Designing a small binder for a CENP-V/GFA domain-containing protein

This site on a CENP-V/GFA domain-containing protein from Calocera cornea HHB12733 posed a mixed chemical problem. Its exposed strands offered backbone hydrogen bonds, but a binder reaching them also had to accommodate glutamates and arginines scattered among alanines and leucines. All structures and binding effects described here are computational estimates that experiments would have to confirm.

Target sequence: MSLLPPATPTSGQPEAEAELLEPAPLFTGACLCRAVRFALLAPPERVGNCYCPDCQKNAGGPGQTYAICPNTSMRITDPQSLSRVYVVLKTGSGKSKEKHFCAGCGCTLWTVVATRPGARVVRVGLIDGGLQRLLPQVELFTSRRPGWIPPVPGADQWESAPPAPD

Starting binder: GKEKKLSITVEVTITKDSGGKYKLTPKLLSQETNDEELLVRRVIVTLSGNKVRAVATTADGKEYEFPDQELTADNQKVTFRQTIN

Here is the predicted structure of the unmutated complex.
């Protein structure tokens, strides 16, 4: 129910107006075949390495370098509609996670997880110049880091994951 | 041709300032498209009476109106969603 009386606008002038303009991107990126492309309008909230079993399987390697990117800072273009979602129904907790990938080239794009609402966990390797410019600040599941990979200097080391941010 | 797709969500926070006037604060929550010409570059939000309207300008310069929303309280968030298939 309306709490305000209706107002008659005068001569095409609104009673209030606002404008939102998009800033230039700080980073760009794409999947392997570049059919799914994206821009980051702000720095990621966090960059890390994850060595958990899922990340090892998804990467086909020791682990995954990831960047937490708020949806508000991301712009995604998919002209061939190739982005697909694999839903992992989380056992025990009822929480699900979404693994997004390109159907054209198979490249993993990002994960959407309940502990990071409104954000995407982006693979840093997809970001143009990202591995050189976005250094890991944290390493997760370090008990599973292969012995031949040294810790990243200066990064916080967690045998599992730290508590989710607020 | 390919079917054009745009999924966009704009949240507008509506507040009444100390002078009794409404202030609109738009925020683009998400945008995904299969067409680079549909990337939204600008959103204009207006309040006229109790109608809250939003118009997006895409990269090709075209304008798209969202379905109207209504102001029902002095402090409110409204959400504009558009999906084109």
């Amino acid at each position: 129910m309306s709490l305000l009386p209706p107002a008659t606008p005068t001569s095409g002038q609104p009673e209030a107006e606002a404008e939102l303009l998009e800033p230039a991107p700080l980073f760009t990126g794409a999947c392997l075949c570049r059919a799914v492309r994206f821009a980051l309008l702000a720095p990621p909230e966090r960059v890390g390495n994850c060595y958990c079993p899922d990340c090892q399987k998804n990467a086909g390697g020791p682990g995954q370098t990831y960047a937490i990117c708020p949806n508000t800072s991301m712009r995604i273009t998919d002209p061939q509609s190739l982005s697909r979602v694999y839903v992992v129904l989380k056992t025990g907790s009822g929480k699900s996670k979404e693994k997004h990938f390109c159907a054209g080239c198979g490249c993993t794009l990002w994960t959407v997880v309940a502990t990071r609402p409104g954000a995407r966990v982006v693979r840093v390797g997809l970001i143009d110049g990202g591995l050189q410019r976005l250094l890991p600040q944290v390493e997760l599941f370090t008990s599973r880091r292969p012995g031949w990979i040294p810790p990243v200097p200066g990064a916080d080391q967690w045998e599992s994951a730290p508590p989710a941010p607020d | 041709g390919k079917e054009k797709k745009l999924s966009i969500t704009v949240e507008v926070t509506i507040t009444k300032d100390s002078g009794g006037k409404y202030k609109l604060t738009p925020k683009l929550l998400s945008q995904e498209t299969n067409d680079e010409e549909l990337l939204v570059r600008r959103v204009i939000v207006t309040l006229s009476g109790n109608k809250v309207r939003a118009v997006a300008t895409t990269a090709d310069g075209k304008e798209y109106e969202f379905p109207d929303q209504e102001l029902t309280a002095d402090n409110q968030k409204v959400t504009f969603r558009q999906t084109i298939n």

In the starting model, the binder's third strand paired with the target between Glu15 and Glu22. Its second strand ran from target Ala16 across to Ile76 and Asp78. Each step was compared with the working design, the best one up to that point.

The first replacement was R41E, where binder Arg41 made a backbone hydrogen bond with target Glu22. Predicted affinity increased, and this became the working design. Glu41 kept the bond, and binder Leu28 gained contact with Glu22. Charge did not readily explain the gain, since the new acid sat near another acid.

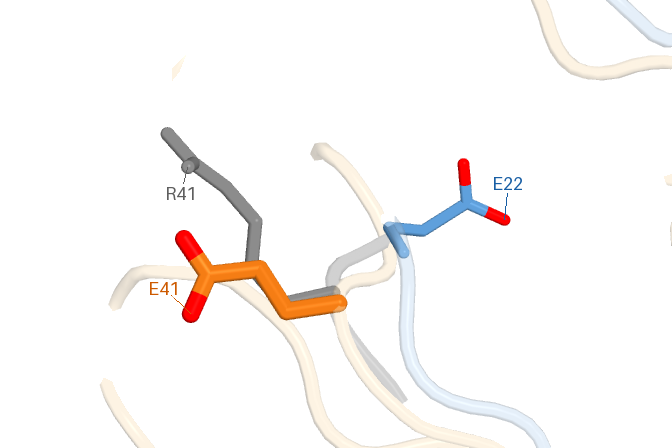
R41E beside target Glu22, with the old side chain gray, the new one orange and target residues blue. Dashes in these pictures mark polar contacts in a single prediction; a bond that most other predictions lack is treated as absent in the text.

Next came T33I with I84V. Binder Thr33 bonded through its backbone to target Ile76 and Asp78 and rested on Thr77, while Ile84 had no lasting contact. Predicted affinity fell sharply, and no reliable complex emerged. A larger, nonpolar side chain at 33 may have disturbed the pairing, although I84V could have contributed.

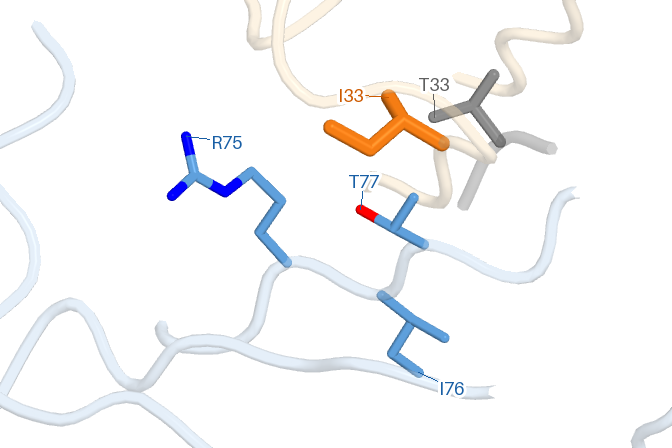
T33I with target Arg75, Ile76 and Thr77.

The third step combined K27R, E36K and I84A. Binder Lys27 grazed target Leu20 and Thr72, Glu36 formed a salt bridge with Arg37 and touched Thr77, and Ile84 lay off the interface. The result was a decrease in predicted affinity. Arg27 and Ala84 added no contacts, while Lys36 lost the bridge and only brushed Thr77. Placing a positive charge near target Arg37 was the likeliest cause.

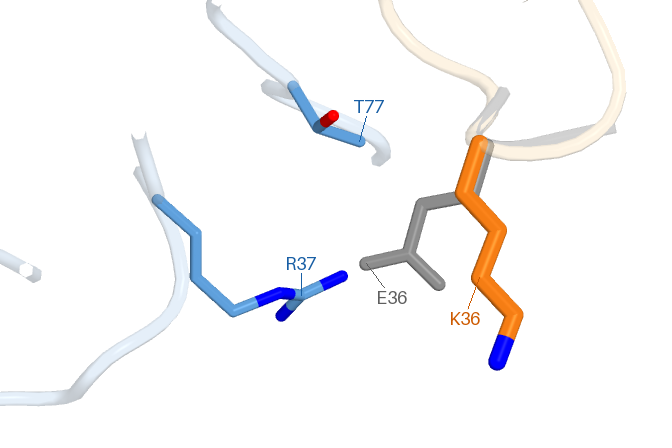
E36K with target Arg37 and Thr77.

V45Y was then paired with F66Y. Binder Val45 made a backbone bond with target Ala18, and Phe66 had no persistent target contact. Predicted affinity decreased, and the binder could not be placed with confidence. Tyrosine may have been too bulky at 45, but an effect of F66Y on the fold remained possible.

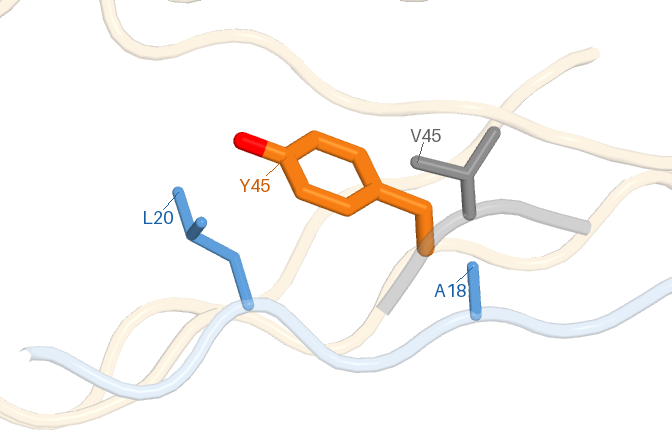
V45Y with target Ala18 and Leu20.

R42K changed only the binder arginine lying against target Glu19 and Leu21. This lowered predicted affinity. Lys42 touched the same residues and kept the charge, so the contacts gave no clear reason; arginine's broad, flat tip perhaps fitted this surface better.

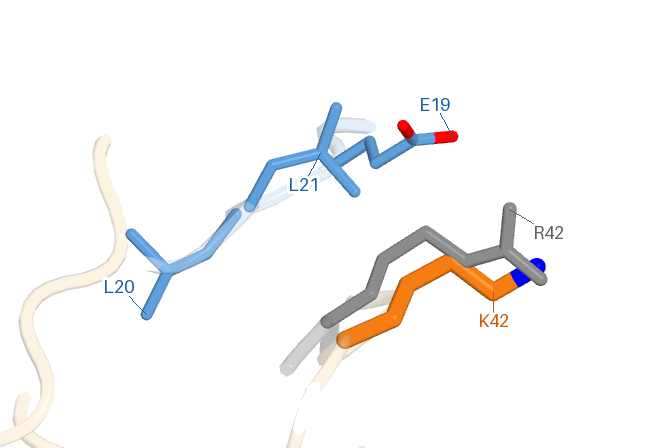
R42K with target Glu19, Leu20 and Leu21.

The following step introduced G1T, L24F and R42F. Binder Gly1 had no regular contact, Leu24 lay against target Ala16 and Glu17, and Arg42 covered Glu19 and Leu21. A large decrease in predicted affinity followed, with no trustworthy binding arrangement. Two new rings may have crowded the interface, though neither was tested alone.

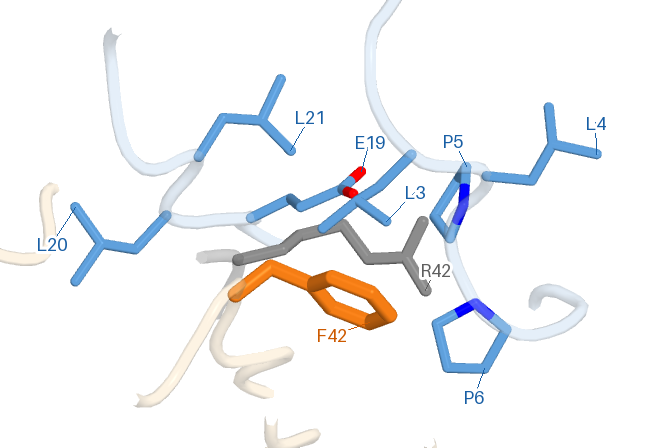
R42F with target Leu3 to Pro6 and Glu19 to Leu21.

E41K revisited the binder residue whose backbone bonded to target Glu22. Predicted affinity went down. The bond survived, but the binder shifted and its Leu28 lost contact with Glu22. Together with the first step, this suggested that placement mattered more here than simple charge attraction.

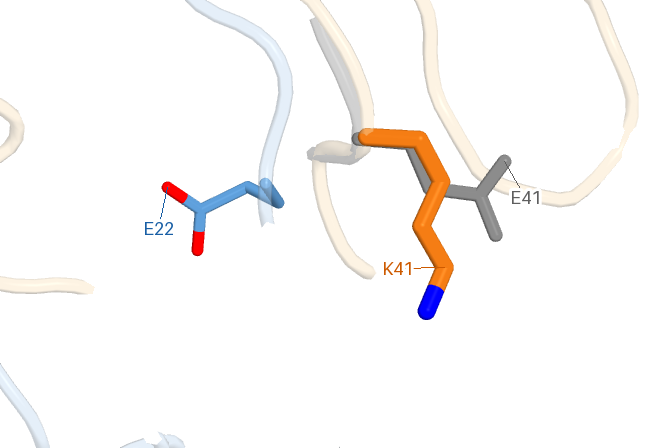
E41K beside target Glu22.

Y22F, R42H and V55N were tried together. Binder Tyr22 skimmed target Ala16, Arg42 contacted Glu19 and Leu21, and Val55 made no consistent contact. Predicted affinity was essentially unchanged, so the working design stayed. Phe22 reached target Leu4 and Pro5, and binder Gln76 reached Leu3, while His42 retained only Leu21. The new contacts near the target's N-terminus may have offset the loss of Glu19.

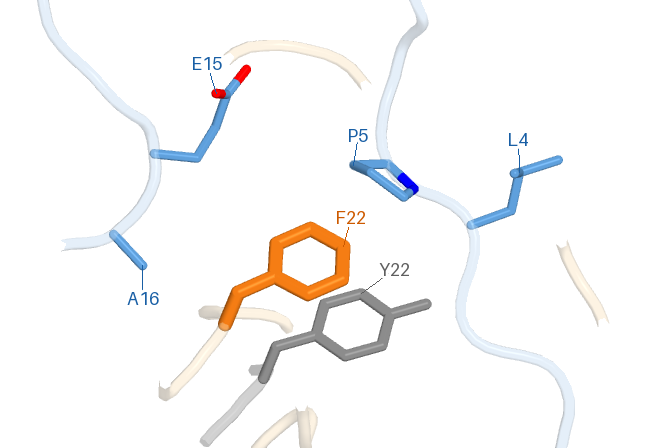
Y22F with target Leu4, Pro5, Glu15 and Ala16.

Q31H replaced the binder glutamine resting on target Arg75. Predicted affinity dropped steeply, and the model gave no dependable pose. With no contacts to inspect, the reason was uncertain; the stiffer ring may have fitted poorly among the neighbors it had in this design.

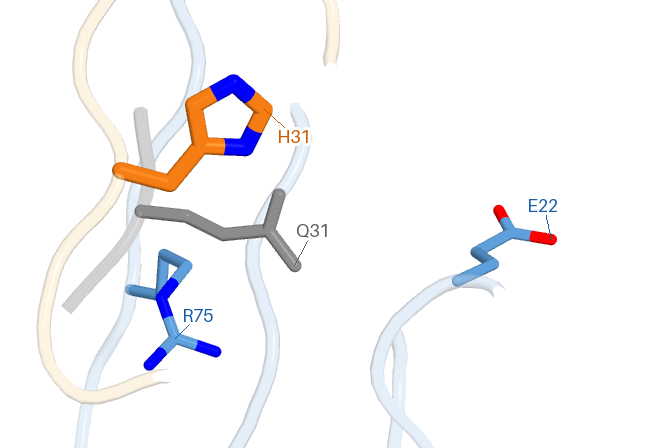
Q31H with target Glu22 and Arg75.

Another step brought G1Q, R42Y and Q82I. Of the original binder residues, only Arg42 held steady contacts, with target Glu19 and Leu21. There was a decrease in predicted affinity, and the complex was again poorly defined. As with phenylalanine, a large ring at 42 was a plausible but unisolated cause.

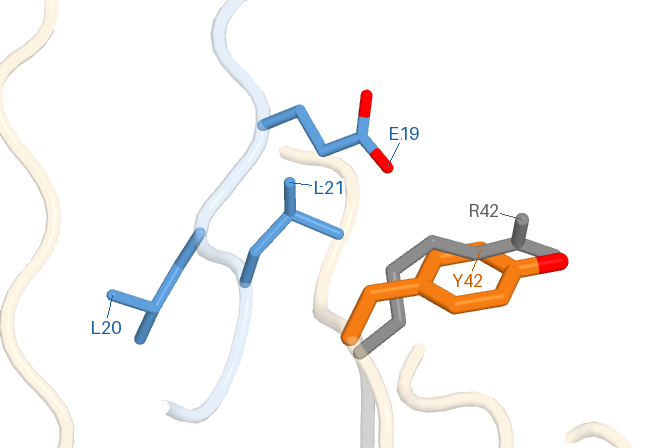
R42Y with target Glu19, Leu20 and Leu21.

K27Q, L28V and T33S all fell in the binder's second strand. Lys27 lightly touched target Leu20 and Thr72, Leu28 met Glu22 and Arg75, and Thr33 paired with Ile76 and Asp78 while touching Thr77. Predicted affinity increased, and all three were carried forward. Gln27 and Val28 preserved their predecessors' contacts, and Ser33 kept its backbone bonds but gave up Thr77. Binder Gln31 gained a backbone bond with target Ile76. Smaller side chains may have let the strand settle closer, though no single replacement could take the credit.

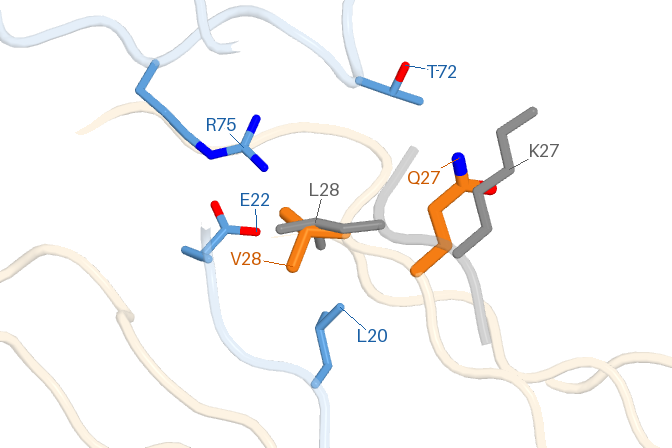
L28V and K27Q with target Leu20, Glu22, Thr72 and Arg75.

Q31H and E41K were then applied together. Binder Gln31 now touched target Arg75 and bonded to Ile76, while Glu41 paired with Glu22. Predicted affinity rose, making this the working design. His31 stayed on Arg75 without the Ile76 bond, and Lys41 kept its backbone pairing. The contacts did not explain the gain. Each replacement had been unfavorable alone, so either the remodelled second strand or their combination probably changed how they fitted.

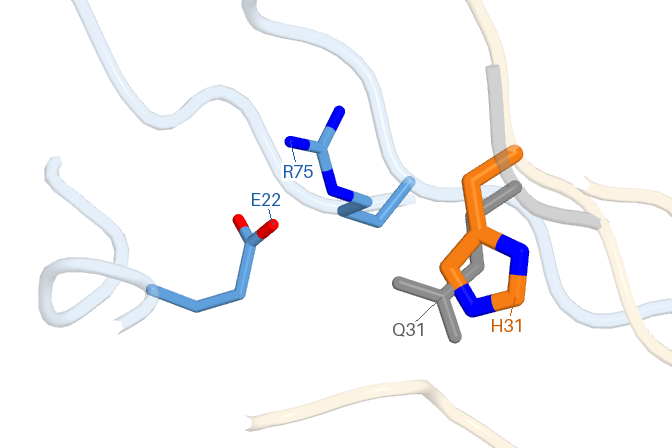
Q31H with target Glu22 and Arg75.

V43M, V45F and L47F altered three binder residues whose backbones bonded to target Leu20, Ala18, and Glu15 and Ala16, respectively. The modelled affinity decreased greatly, and no convincing pose remained. The added bulk may have disrupted the paired strand, echoing the step containing V45Y.

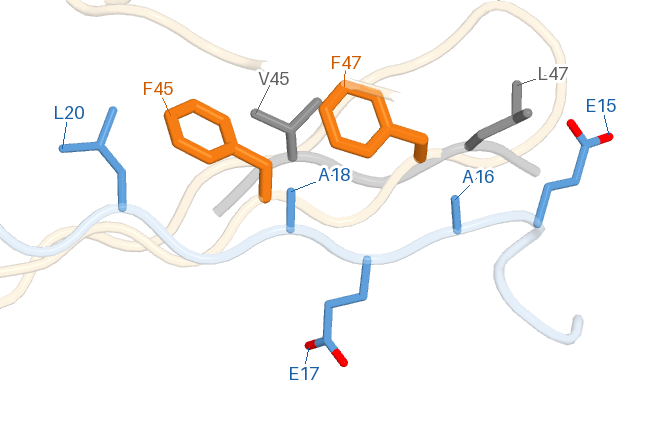
L47F and V45F with target Glu15 to Ala18 and Leu20.

E32K came with L47M. Binder Glu32 touched target Ile76 and formed a salt bridge with Arg120, while Leu47 paired with Glu15 and Ala16. Predicted affinity suffered a large decrease. Met47 kept its bonds and added packing against Ala16, whereas Lys32 kept Ile76 but lost the bridge. That pointed toward the charge reversal, without clearing the methionine.

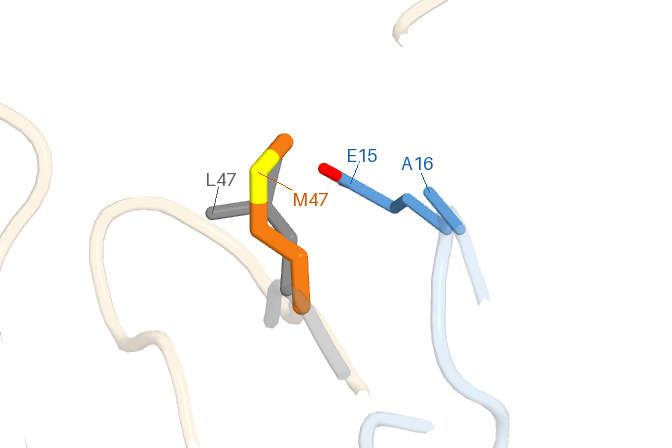
L47M with target Glu15 and Ala16.

N34W and E36Y changed the loop after the binder's second strand. Asn34 rested on target Pro79, and Glu36 bridged to Arg37 and touched Thr77. Predicted affinity decreased markedly. Trp34 contacted Asp78 instead of Pro79, and Tyr36 packed against Arg37 and Thr77, hydrogen bonding to the arginine. A neutral ring was probably a poor substitute for the acid, although the tryptophan may also have been costly.

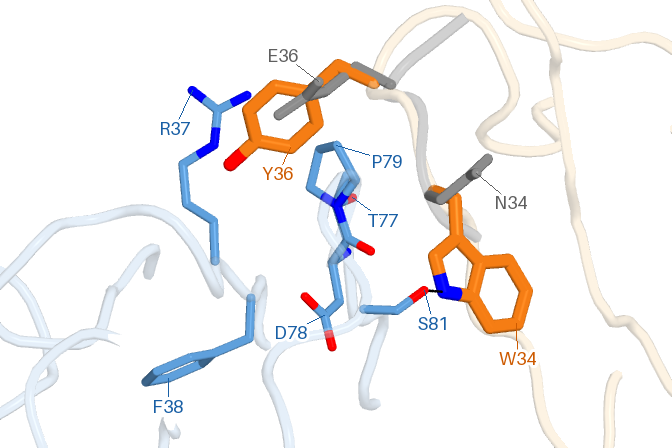
N34W and E36Y with target Arg37, Phe38, Thr77, Asp78, Pro79 and Ser81.

The best design was the one produced by Q31H with E41K. Relative to the start it carried K27Q, L28V, Q31H, T33S and R41K, and it had a confidently modelled interface and much higher predicted affinity.

Final binder: GKEKKLSITVEVTITKDSGGKYKLTPQVLSHESNDEELLVKRVIVTLSGNKVRAVATTADGKEYEFPDQELTADNQKVTFRQTIN

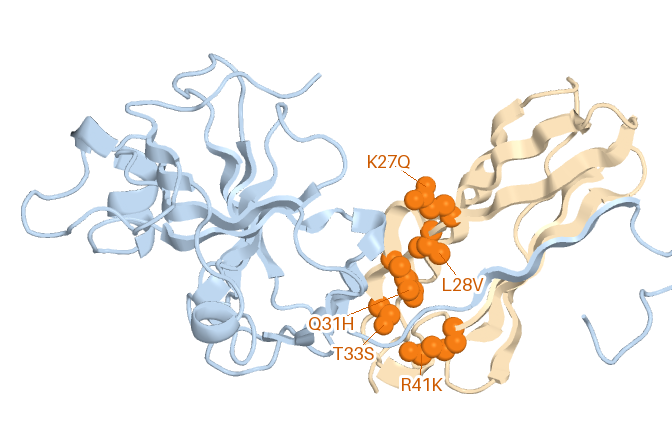
The final complex, with the target pale blue, the binder pale orange and side chains differing from the start as orange spheres.

Overall, the predictions favored backbone pairing at both parts of the site: binder positions 41, 43, 45 and 47 along target Glu15 to Glu22, position 29 with Thr72, and position 33 with Ile76 and Asp78. They favored aliphatic residues at 24, 43, 45 and 47, and the compact combination of Gln27, Val28 and Ser33. The preferred charges were binder Glu32 facing target Arg120, Glu36 facing Arg37, and Arg42 over Glu19 and Leu21.

The predictions argued against positive charges at 32 and 36, lysine at 42, isoleucine at 33, and large aromatic rings at 24, 34, 36, 42, 45 and 47, although most of that evidence came from combined replacements. At 31 and 41 the preference depended on context, with histidine and lysine favored when introduced together alongside the trimmed second strand.